# Nanobody variants against a DNA repair protein XRCC1-like protein

The target is a DNA repair protein XRCC1-like protein from Bilateria, possibly a single domain of it.

Target sequence: MKKVTNHNVPFSKVMDKVVFVISGIQNPERRELREKALEMGAKYKADWDDSCTHLICAFVNTPKYLQVIAKKGRIVTKQWINDCHSRKKLLPWRK

Starting nanobody, numbered sequentially like the target: QVQLQESGGGLVQPGGSLRLSCAASGTSFGFYNAGWYRQAPGKERELVASIDDIDSTKYAESVEGRFTISRDNVKNTLYLQMNSLKPEDTAMYYCRDNDYDSWGQGTQVTVSS

Predicted complex (target, then binder):
Amino acid sequence: MKKVTNHNVPFSKVMDKVVFVISGIQNPERRELREKALEMGAKYKADWDDSCTHLICAFVNTPKYLQVIAKKGRIVTKQWINDCHSRKKLLPWRK
Amino acid sequence: QVQLQESGGGLVQPGGSLRLSCAASGTSFGFYNAGWYRQAPGKERELVASIDDIDSTKYAESVEGRFTISRDNVKNTLYLQMNSLKPEDTAMYYCRDNDYDSWGQGTQVTVSS
């Protein structure tokens, strides 16, 4: 029997495997995005380290962006966070 | 591209004070997650103080109680107030912005009698 497992995940755990860093987004939008991701169970880091999985960034080709690409991290935009939050599930990150 | 420039270093006697500044230029910028690092000759660069985007601060044990990191969101400037300076604080001091992974060129602090 196959299940659609993403429909069984509590909202507070939708992003429990997500560890994210933000680049290039200013307050108040920055704080709002962080709060949405935290509400979904993600963990915020002030800087990229080996535990990080996603970079939420506004600009490509910054030193941070290139660092994350080199480390095989996942590049996402603020729209990904907003869509996951509104749909209450983890959407594909791939752009 | 964001560029950072430190200033405020210099020669000071033990027990003295200095205030370092780090100014950002380039695109629209804010010091959300940032820090001050230092490197003495022959030593590895070390974190001195950091501040995150909710104003939580952390300090190296060797400077806690003597140094204060702060920022001014209007001026897009990061500061390090250094009080009760000691000869072991002699180093090149660098600011770093974590969002962009940007570094300044450094400002020299020399504490000598």
């Amino acid at each position: 029997m196959k299940k659609v497992t993403n429909h069984n995940v509590p909202f507070s755990k939708v992003m429990d495997k997500v560890v994210f860093v933000i680049s290039g987004i200013q307050n108040p939008e920055r704080r709002e995005l962080r709060e949405k991701a935290l509400e979904m169970g993600a963990k915020y880091k002030a800087d990229w380290d080996d535990s990080c999985t996603h970079l939420i960034c506004a600009f490509v080709n910054t030193p941070k962006y290139l660092q994350v690409i080199a480390k095989k991290g996942r590049i996402v935009t603020k729209q990904w966070i907003n869509d996951c939050h509104s749909r209450k599930k983890l959407l594909p990150w791939r752009k | 591209q964001v560029q950072l420039q430190e200033s405020g270093g210099g020669l000071v006697q033990p027990g003295g004070s200095l205030r370092l500044s780090c100014a950002a230029s380039g695109t629209s910028f804010g010091f959300y997650n940032a820090g001050w690092y230092r490197q003495a000759p022959g030593k590895e660069r070390e974190l001195v103080a950091s501040i995150d985007d909710i104003d939580s601060t952390k300090y190296a044990e060797s400077v806690e109680g003597r140094f204060t990191i702060s920022r001014d969101n209007v001026k897009n400037t990061l500061y390090l107030q250094m009080n009760s300076l000691k000869p072991e604080d002699t180093a090149m001091y660098y600011c770093r912005d974590n969002d962009y992974d940007s570094w300044g060129q450094g400002t020299q602090v020399t504490v000598s009698s």

All structures and binding outcomes described here are computed predictions, not measurements.

## CDR1 and CDR3 contacts

The first variant combines p.Asn33Phe in CDR1 with p.Tyr100Asp in CDR3 and is inferior by the score to the starting design, which remains the template. In the template, Asn33 hydrogen-bonds to target Tyr44 and rests against Ala46. Tyr100 lies against target Gly24 and Thr62 and forms a main-chain hydrogen bond with Lys64. The variant cannot be placed on the target with confidence. Either the lost amide or the lost aromatic ring could be responsible.

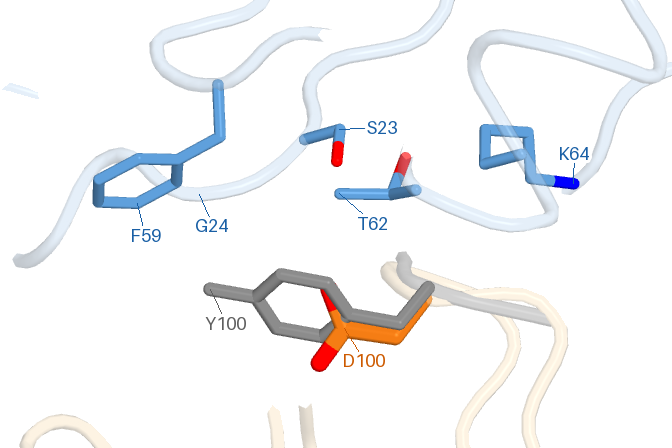
The p.Tyr100Asp mutation overlaid on the template's pose, with the old side chain in gray, the new one in orange and target Ser23, Gly24, Phe59, Thr62 and Lys64 in blue. Throughout, dashed lines are the polar contacts of just the one model drawn; the text goes by what most predictions agree on, which may be fewer bonds.

Pairing p.Tyr32Asn with p.Asp101Gly gives a variant that is expected to be a much stronger binder, and it becomes the template. Tyr32 lies across target Gln26, Asn27 and Arg30 and hydrogen-bonds to the Asn27 backbone. The smaller Asn32 keeps the Arg30 contact and hydrogen-bonds to Gln26. In CDR3, Asp101 sits against target Pro63 and Lys64, whereas glycine only grazes them. Binder Asp53 also trades its hydrogen bond to target Tyr44 for bonds to Asn27 and closer packing with Arg30. Removing bulk may let the loops settle more closely, but neither mutation can be credited alone.

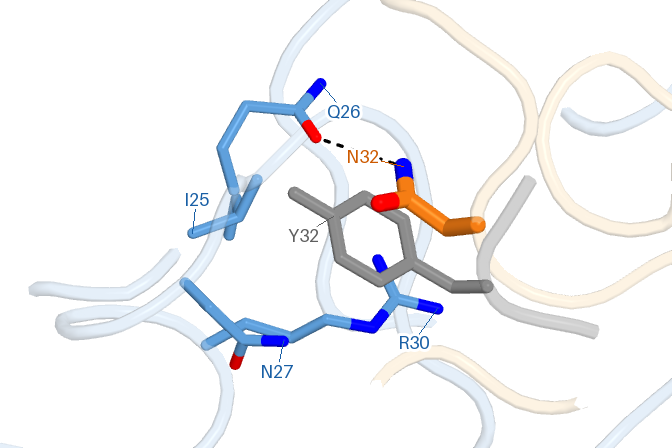
The p.Tyr32Asn mutation beside target Ile25, Gln26, Asn27 and Arg30.

With p.Asp99Ile, the design is far inferior by the score. The template's Asp99 forms a salt bridge with target Arg30, hydrogen-bonds to the Gly24 backbone, and both touches Ser23 and bonds to it through its own main chain. The isoleucine variant has no reliable binding mode, probably because a branched hydrocarbon can supply neither the charge nor the side-chain hydrogen bond that this polar site accepts.

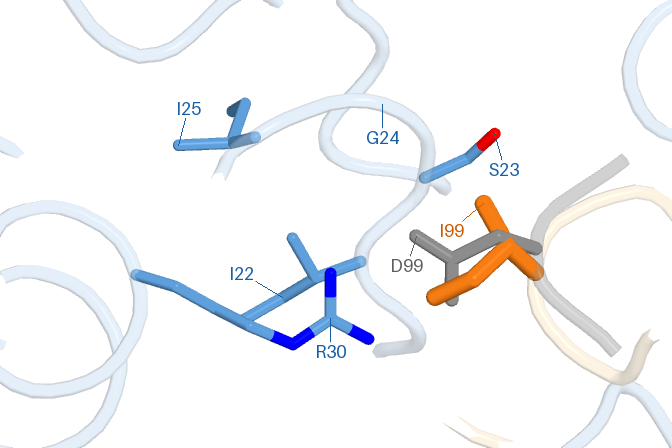
The p.Asp99Ile mutation overlaid on the template's pose, near target Ser23, Gly24 and Arg30.

The p.Asn32Pro variant is expected to be a much weaker binder. Asn32 bonds to target Gln26 and leans on Arg30, and with proline the position of the nanobody becomes uncertain. Proline has no polar side chain and restricts the backbone, so it may both remove the bond and distort CDR1.

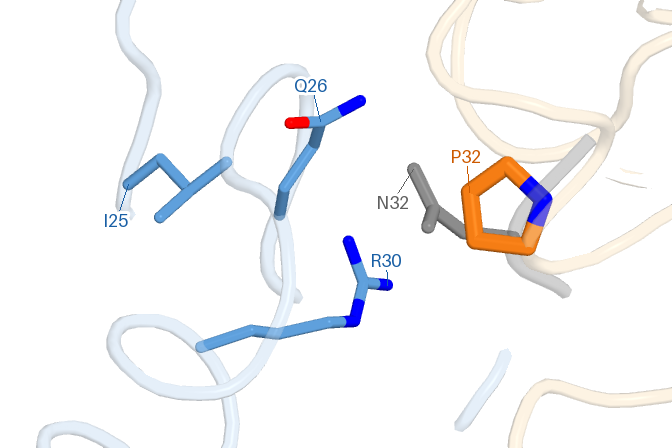
The p.Asn32Pro mutation near target Ile25, Gln26 and Arg30.

## The target's Arg30, Arg34 and Asp47

A variant carrying p.Asp53Ser and p.Asn98Glu is far inferior by the score. In CDR2 of the template, Asp53 forms salt bridges with Arg30 and Arg34 on a target helix and hydrogen-bonds to Asn27. In CDR3, Asn98 lies against target Asp47 and bonds to the Ala46 backbone, while its main chain bonds to Lys64. No dependable complex emerges. Serine gives up the charge facing the arginines and glutamate brings a negative charge toward Asp47, and either could account for the result.

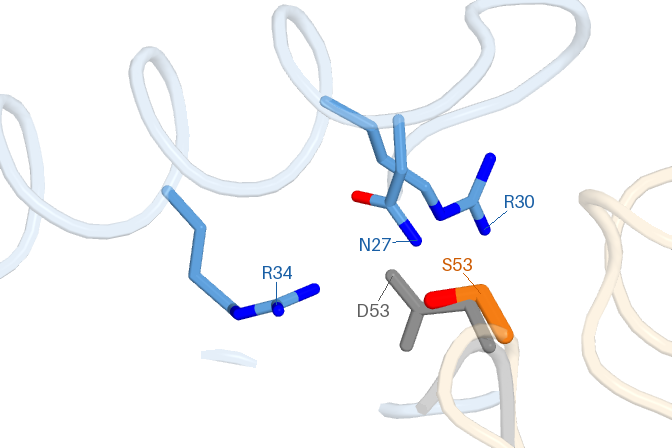
The p.Asp53Ser mutation overlaid on the template's pose, with target Asn27, Arg30 and Arg34.

Combining p.Asp53Phe with p.Arg96Tyr is expected to give a much weaker binder. Besides the Asp53 interactions, this removes the salt bridge from binder Arg96 in CDR3 to target Asp47, along with the proximity of Arg96 to the like-charged Lys64. The variant is not docked convincingly. Any relief of repulsion appears insufficient to offset replacing paired charges with large, neutral rings.

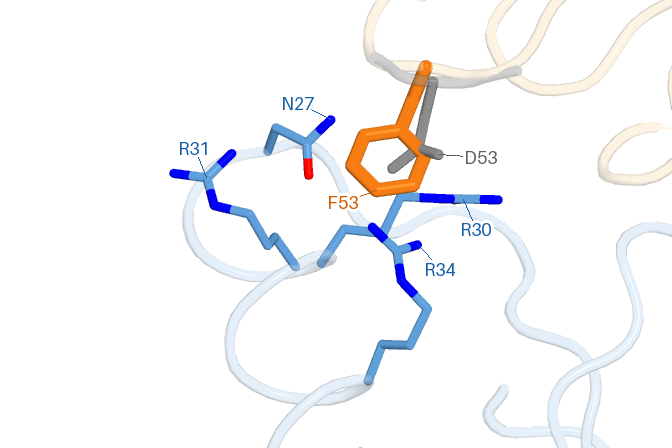
The p.Asp53Phe mutation overlaid on the template's pose, among target Asn27, Arg30, Arg31 and Arg34.

## Aromatic side chains in CDR1 and CDR3

The p.Phe29Ser variant is inferior by the score. Phe29 in CDR1 covers target Gly24 and Phe59, and its backbone hydrogen-bonds to Gln26. Serine makes only a faint contact with Gln26. Elsewhere, binder Asp53 shifts from target Asn27 to Tyr44, binder Asn98 loses its bond to Ala46, and binder Tyr100 reaches Phe59. The target surface formed by a glycine and a phenylalanine seems to need a broad side chain to cover it.

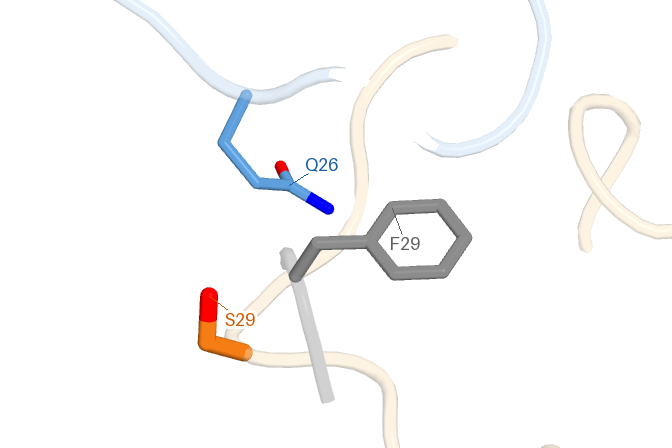
The p.Phe29Ser mutation near target Gln26, with the template overlaid on the variant's pose.

Introducing p.Tyr100Trp yields what is expected to be a weaker binder. In the current template, Tyr100 lies against target Thr62 and Pro63. Tryptophan keeps the Thr62 contact and the main-chain bond to Lys64 but loses Pro63. Binder Phe29 also leaves target Gly24 and now rests against Gln26 without its backbone bond. The larger ring may fit this loop less well and disturb the neighboring CDR1 contacts.

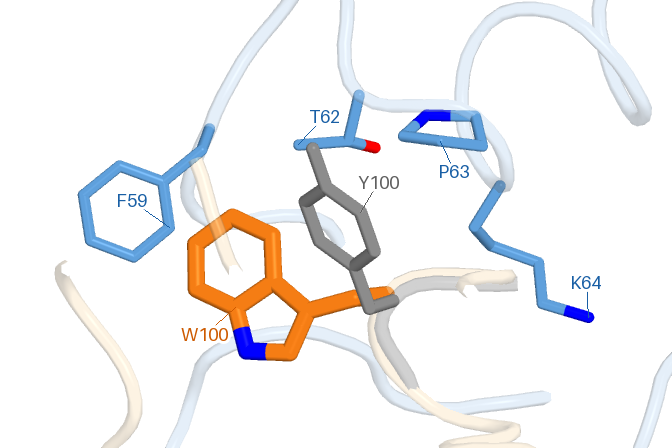
The p.Tyr100Trp mutation beside target Phe59, Thr62, Pro63 and Lys64.

## CDR3 and the target's loops

The p.Asn98Lys variant is inferior by the score. Lysine forms a salt bridge with target Asp47 but gives up the bonds that Asn98 makes to Ala46 and Lys64. Binder Arg96 loses its own bridge to Asp47 and is no longer close to Lys64, and binder Asp53 loses a bond to Asn27. The new charge pair thus seems only to replace an existing one, at the cost of hydrogen bonds suited to a short, neutral amide.

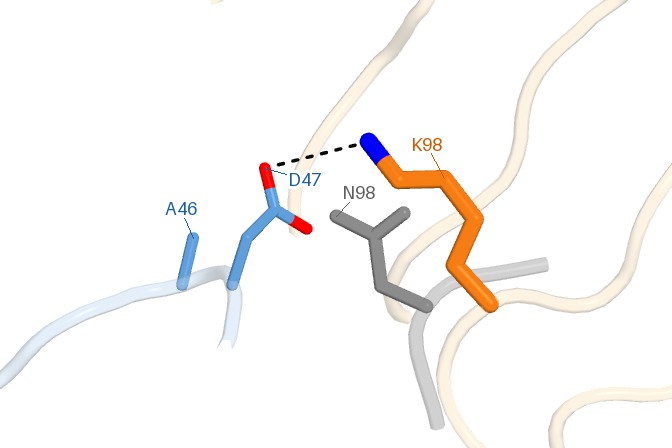
The p.Asn98Lys mutation next to target Ala46 and Asp47.

Together, p.Asp99Glu and p.Gly101Tyr are expected to make a much weaker binder. Glutamate preserves the charge that Asp99 presents to target Arg30, but its extra methylene may misplace the carboxylate beside Ser23 and Gly24. Tyrosine adds a large ring where glycine only skims target Pro63 and Lys64. The modelled complex is too uncertain to show which change matters.

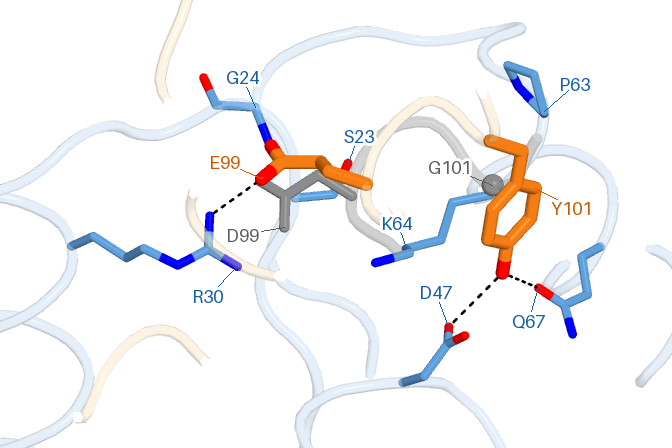
The p.Asp99Glu and p.Gly101Tyr mutations, with target Ser23, Gly24, Arg30, Pro63 and Lys64.

When p.Asp99Glu is paired with p.Asn33Leu, the variant is far inferior by the score. The template's Asn33 hydrogen-bonds to target Tyr44 and the Ala46 backbone, which the similarly sized leucine side chain cannot do. Again no trustworthy arrangement is found. The recurrence casts suspicion on Glu99, although the accompanying mutation could explain each result.

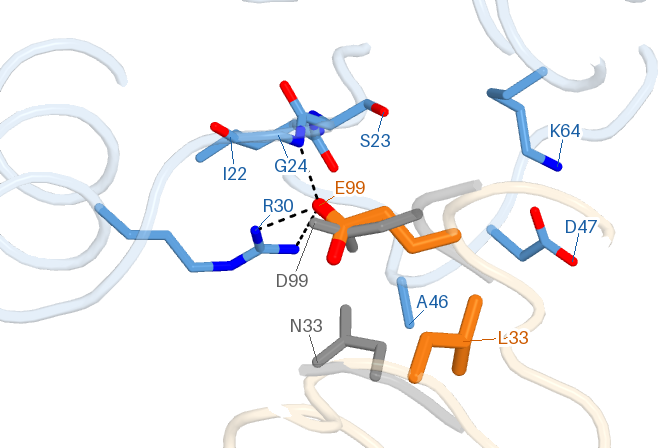
The p.Asp99Glu and p.Asn33Leu mutations, with target Ser23, Gly24, Arg30, Ala46 and Asp47.

The variant with p.Asn98Asp and p.Tyr100Met is expected to be a much weaker binder. Aspartate keeps the shape of Asn98 but lacks the amide donor for the target's Ala46 backbone and places a negative charge beside Asp47. Methionine substitutes a flexible chain for the ring lying on target Thr62 and Pro63. The nanobody finds no well-defined position, so these remain plausible causes that cannot be separated.

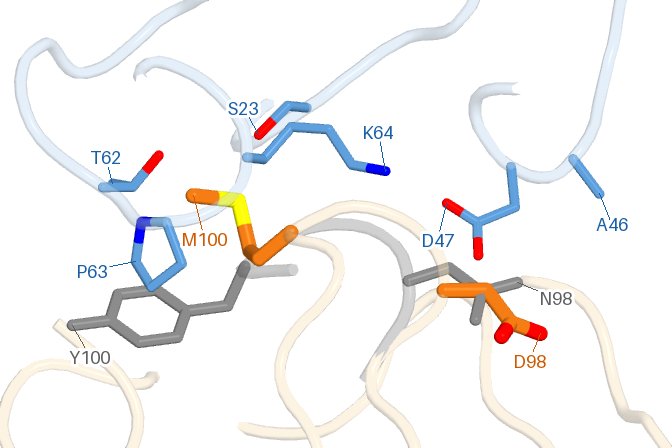
The p.Tyr100Met and p.Asn98Asp mutations overlaid on the template's pose, near target Ala46, Asp47, Thr62, Pro63 and Lys64.

## CDR2 and the middle of CDR3

The p.Ile54Met variant is inferior by the score. Ile54 in CDR2 is only marginally in contact with target Asn27 and Arg34, and the longer methionine settles against Arg34. However, binder Asp53 loses its hydrogen bonds to Asn27, and binder Asn98 its bond to Ala46. Extra packing at the edge may shift the nanobody enough to cost more valuable polar contacts.

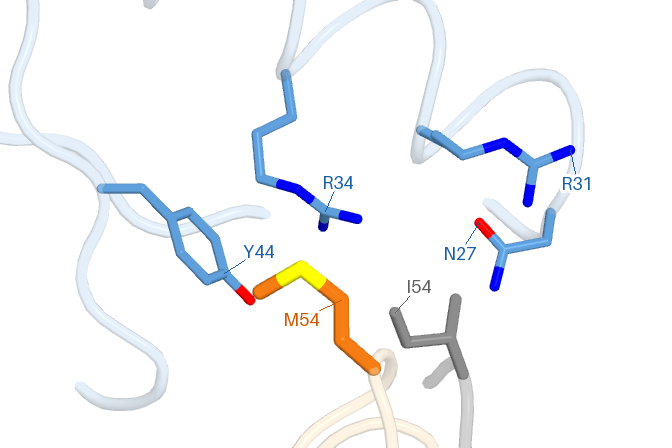
The p.Ile54Met mutation near target Asn27, Arg31, Arg34 and Tyr44.

With p.Asn98Pro, the nanobody is expected to be a much weaker binder. Asn98 engages target Ala46, Asp47 and Lys64 using both its side chain and its backbone, whereas the proline variant has no credible docked structure. Proline removes the side-chain amide and constrains the main chain, which probably compromises both kinds of contact.

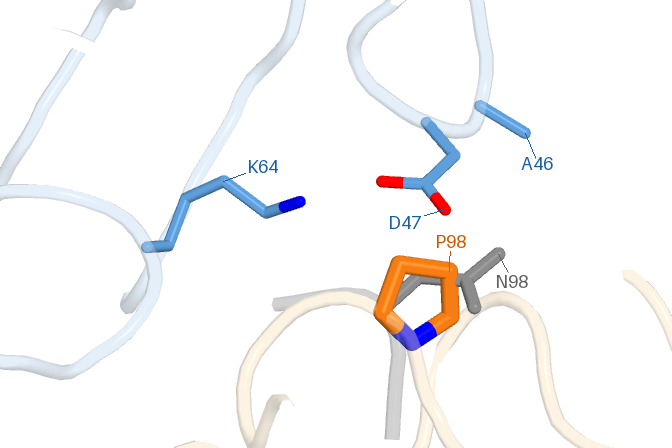
The p.Asn98Pro mutation with target Ala46, Asp47 and Lys64.

The p.Tyr100Val mutation produces a variant that is inferior by the score. Like tryptophan, valine retains target Thr62 and the main-chain bond to Lys64 but loses Pro63. Binder Asn32 and Asn33 lose their bonds to target Gln26 and Tyr44, respectively, and binder Asp53 exchanges its backbone bond to Asn27 for a bond to Tyr44. Since both a larger and a smaller residue fare worse, the particular shape of tyrosine appears to matter.

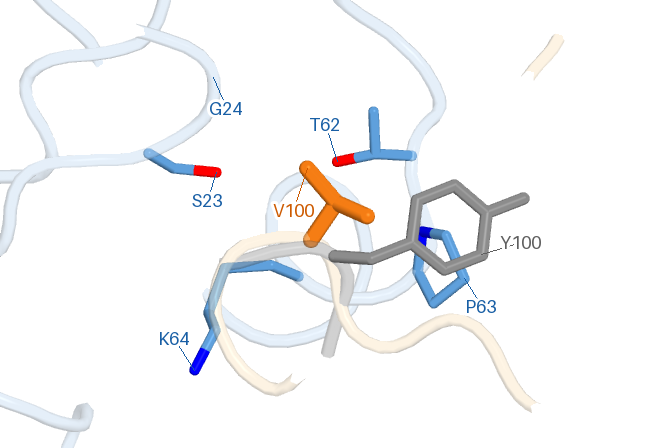
The p.Tyr100Val mutation beside target Gly24, Thr62, Pro63 and Lys64.

The p.Asp53Gln variant is expected to be a much weaker binder. Glutamine can still hydrogen-bond, but it cannot reproduce the salt bridges of Asp53 with target Arg30 and Arg34, and the prediction yields no reliable complex. This mutation stands alone and, in line with the serine and phenylalanine variants, suggests that negative charge is important here.

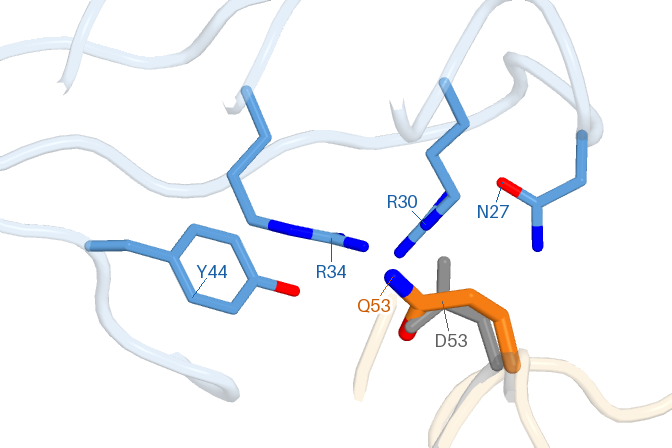
The p.Asp53Gln mutation overlaid on the template's pose, with target Asn27, Arg30, Arg34 and Tyr44.

## The target surface from Gly24 to Arg34

The p.Phe29Trp variant is superior by the score and becomes the template. Tryptophan keeps the contacts of Phe29 with target Gly24 and Phe59 and also lies against Gln26, although the backbone hydrogen bond to that residue is lost. The ordering of serine, phenylalanine and tryptophan suggests that this patch rewards a larger aromatic surface.

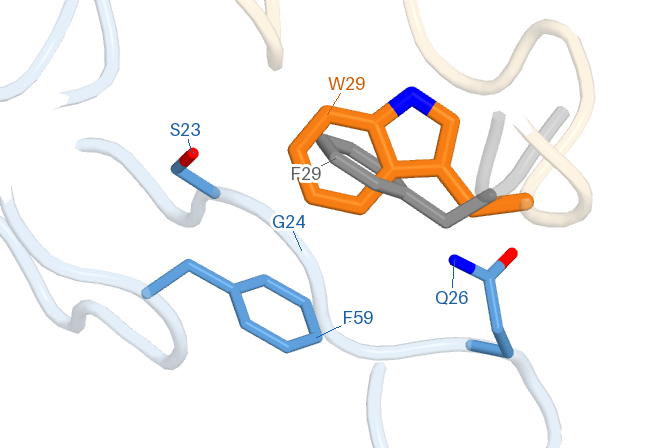
The p.Phe29Trp mutation with target Ser23, Gly24, Gln26 and Phe59.

On this template, p.Asp53Glu with p.Arg96Tyr is expected to give a weaker binder, and neither mutation is kept. Glu53 preserves the salt bridges to target Arg30 and Arg34 but bonds to Tyr44 in place of Asn27. Tyr96 hydrogen-bonds to target Asp47 where arginine forms a salt bridge, and binder Tyr100 moves from target Pro63 to Phe59. Unlike the variants with a neutral residue 53, this one retains a defined binding mode, which supports a role for the charge, though the template also differs. The decline could come from either mutation.

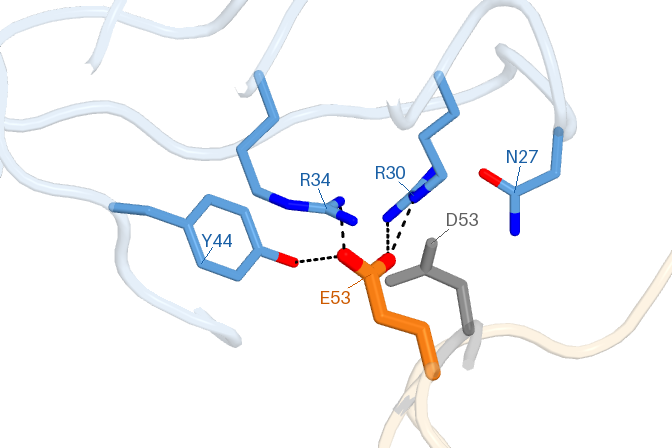
The p.Asp53Glu mutation with target Asn27, Arg30, Arg34 and Tyr44.

## The resulting interface

The best design carries p.Phe29Trp, p.Tyr32Asn and p.Asp101Gly. It is expected to be a much stronger binder than the starting nanobody, and its interface is predicted with moderate confidence.

Final sequence: QVQLQESGGGLVQPGGSLRLSCAASGTSWGFNNAGWYRQAPGKERELVASIDDIDSTKYAESVEGRFTISRDNVKNTLYLQMNSLKPEDTAMYYCRDNDYGSWGQGTQVTVSS

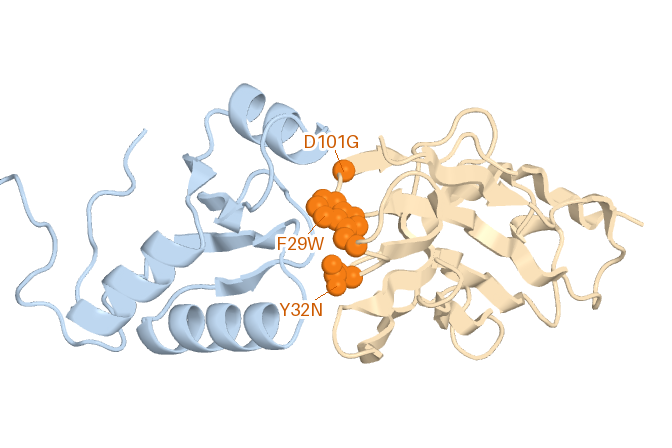
The whole final complex, with the target in pale blue, the binder in pale orange and the side chains that differ from the start as orange spheres.

The predictions favor short acidic side chains facing the target's arginines: Asp53 toward Arg30 and Arg34, and Asp99 toward Arg30 and the Ser23–Gly24 segment. On the target's Tyr44–Asp47 stretch, they favor neutral amides at binder positions 33 and 98, with Arg96 as the partner for Asp47. The evidence for positions 33 and 96 comes only from paired mutations.

The preferred aromatic residues differ by site, with tryptophan at binder position 29 over target Gly24, Gln26 and Phe59, and tyrosine at position 100 against Thr62 and Pro63. The small residues Asn32, bonding to target Gln26, and Gly101, beside Pro63 and Lys64, are favored as a pair.

The predictions argue against neutralizing binder position 53 or 99, placing proline at 32 or 98, adding charge at 98, shrinking 29, replacing Tyr100, or extending 54 to methionine. They also give no support to lengthening either aspartate, though glutamate appears only alongside other mutations. A new contact tends not to help when it comes at the expense of the existing hydrogen bonds around target Asn27 and Ala46.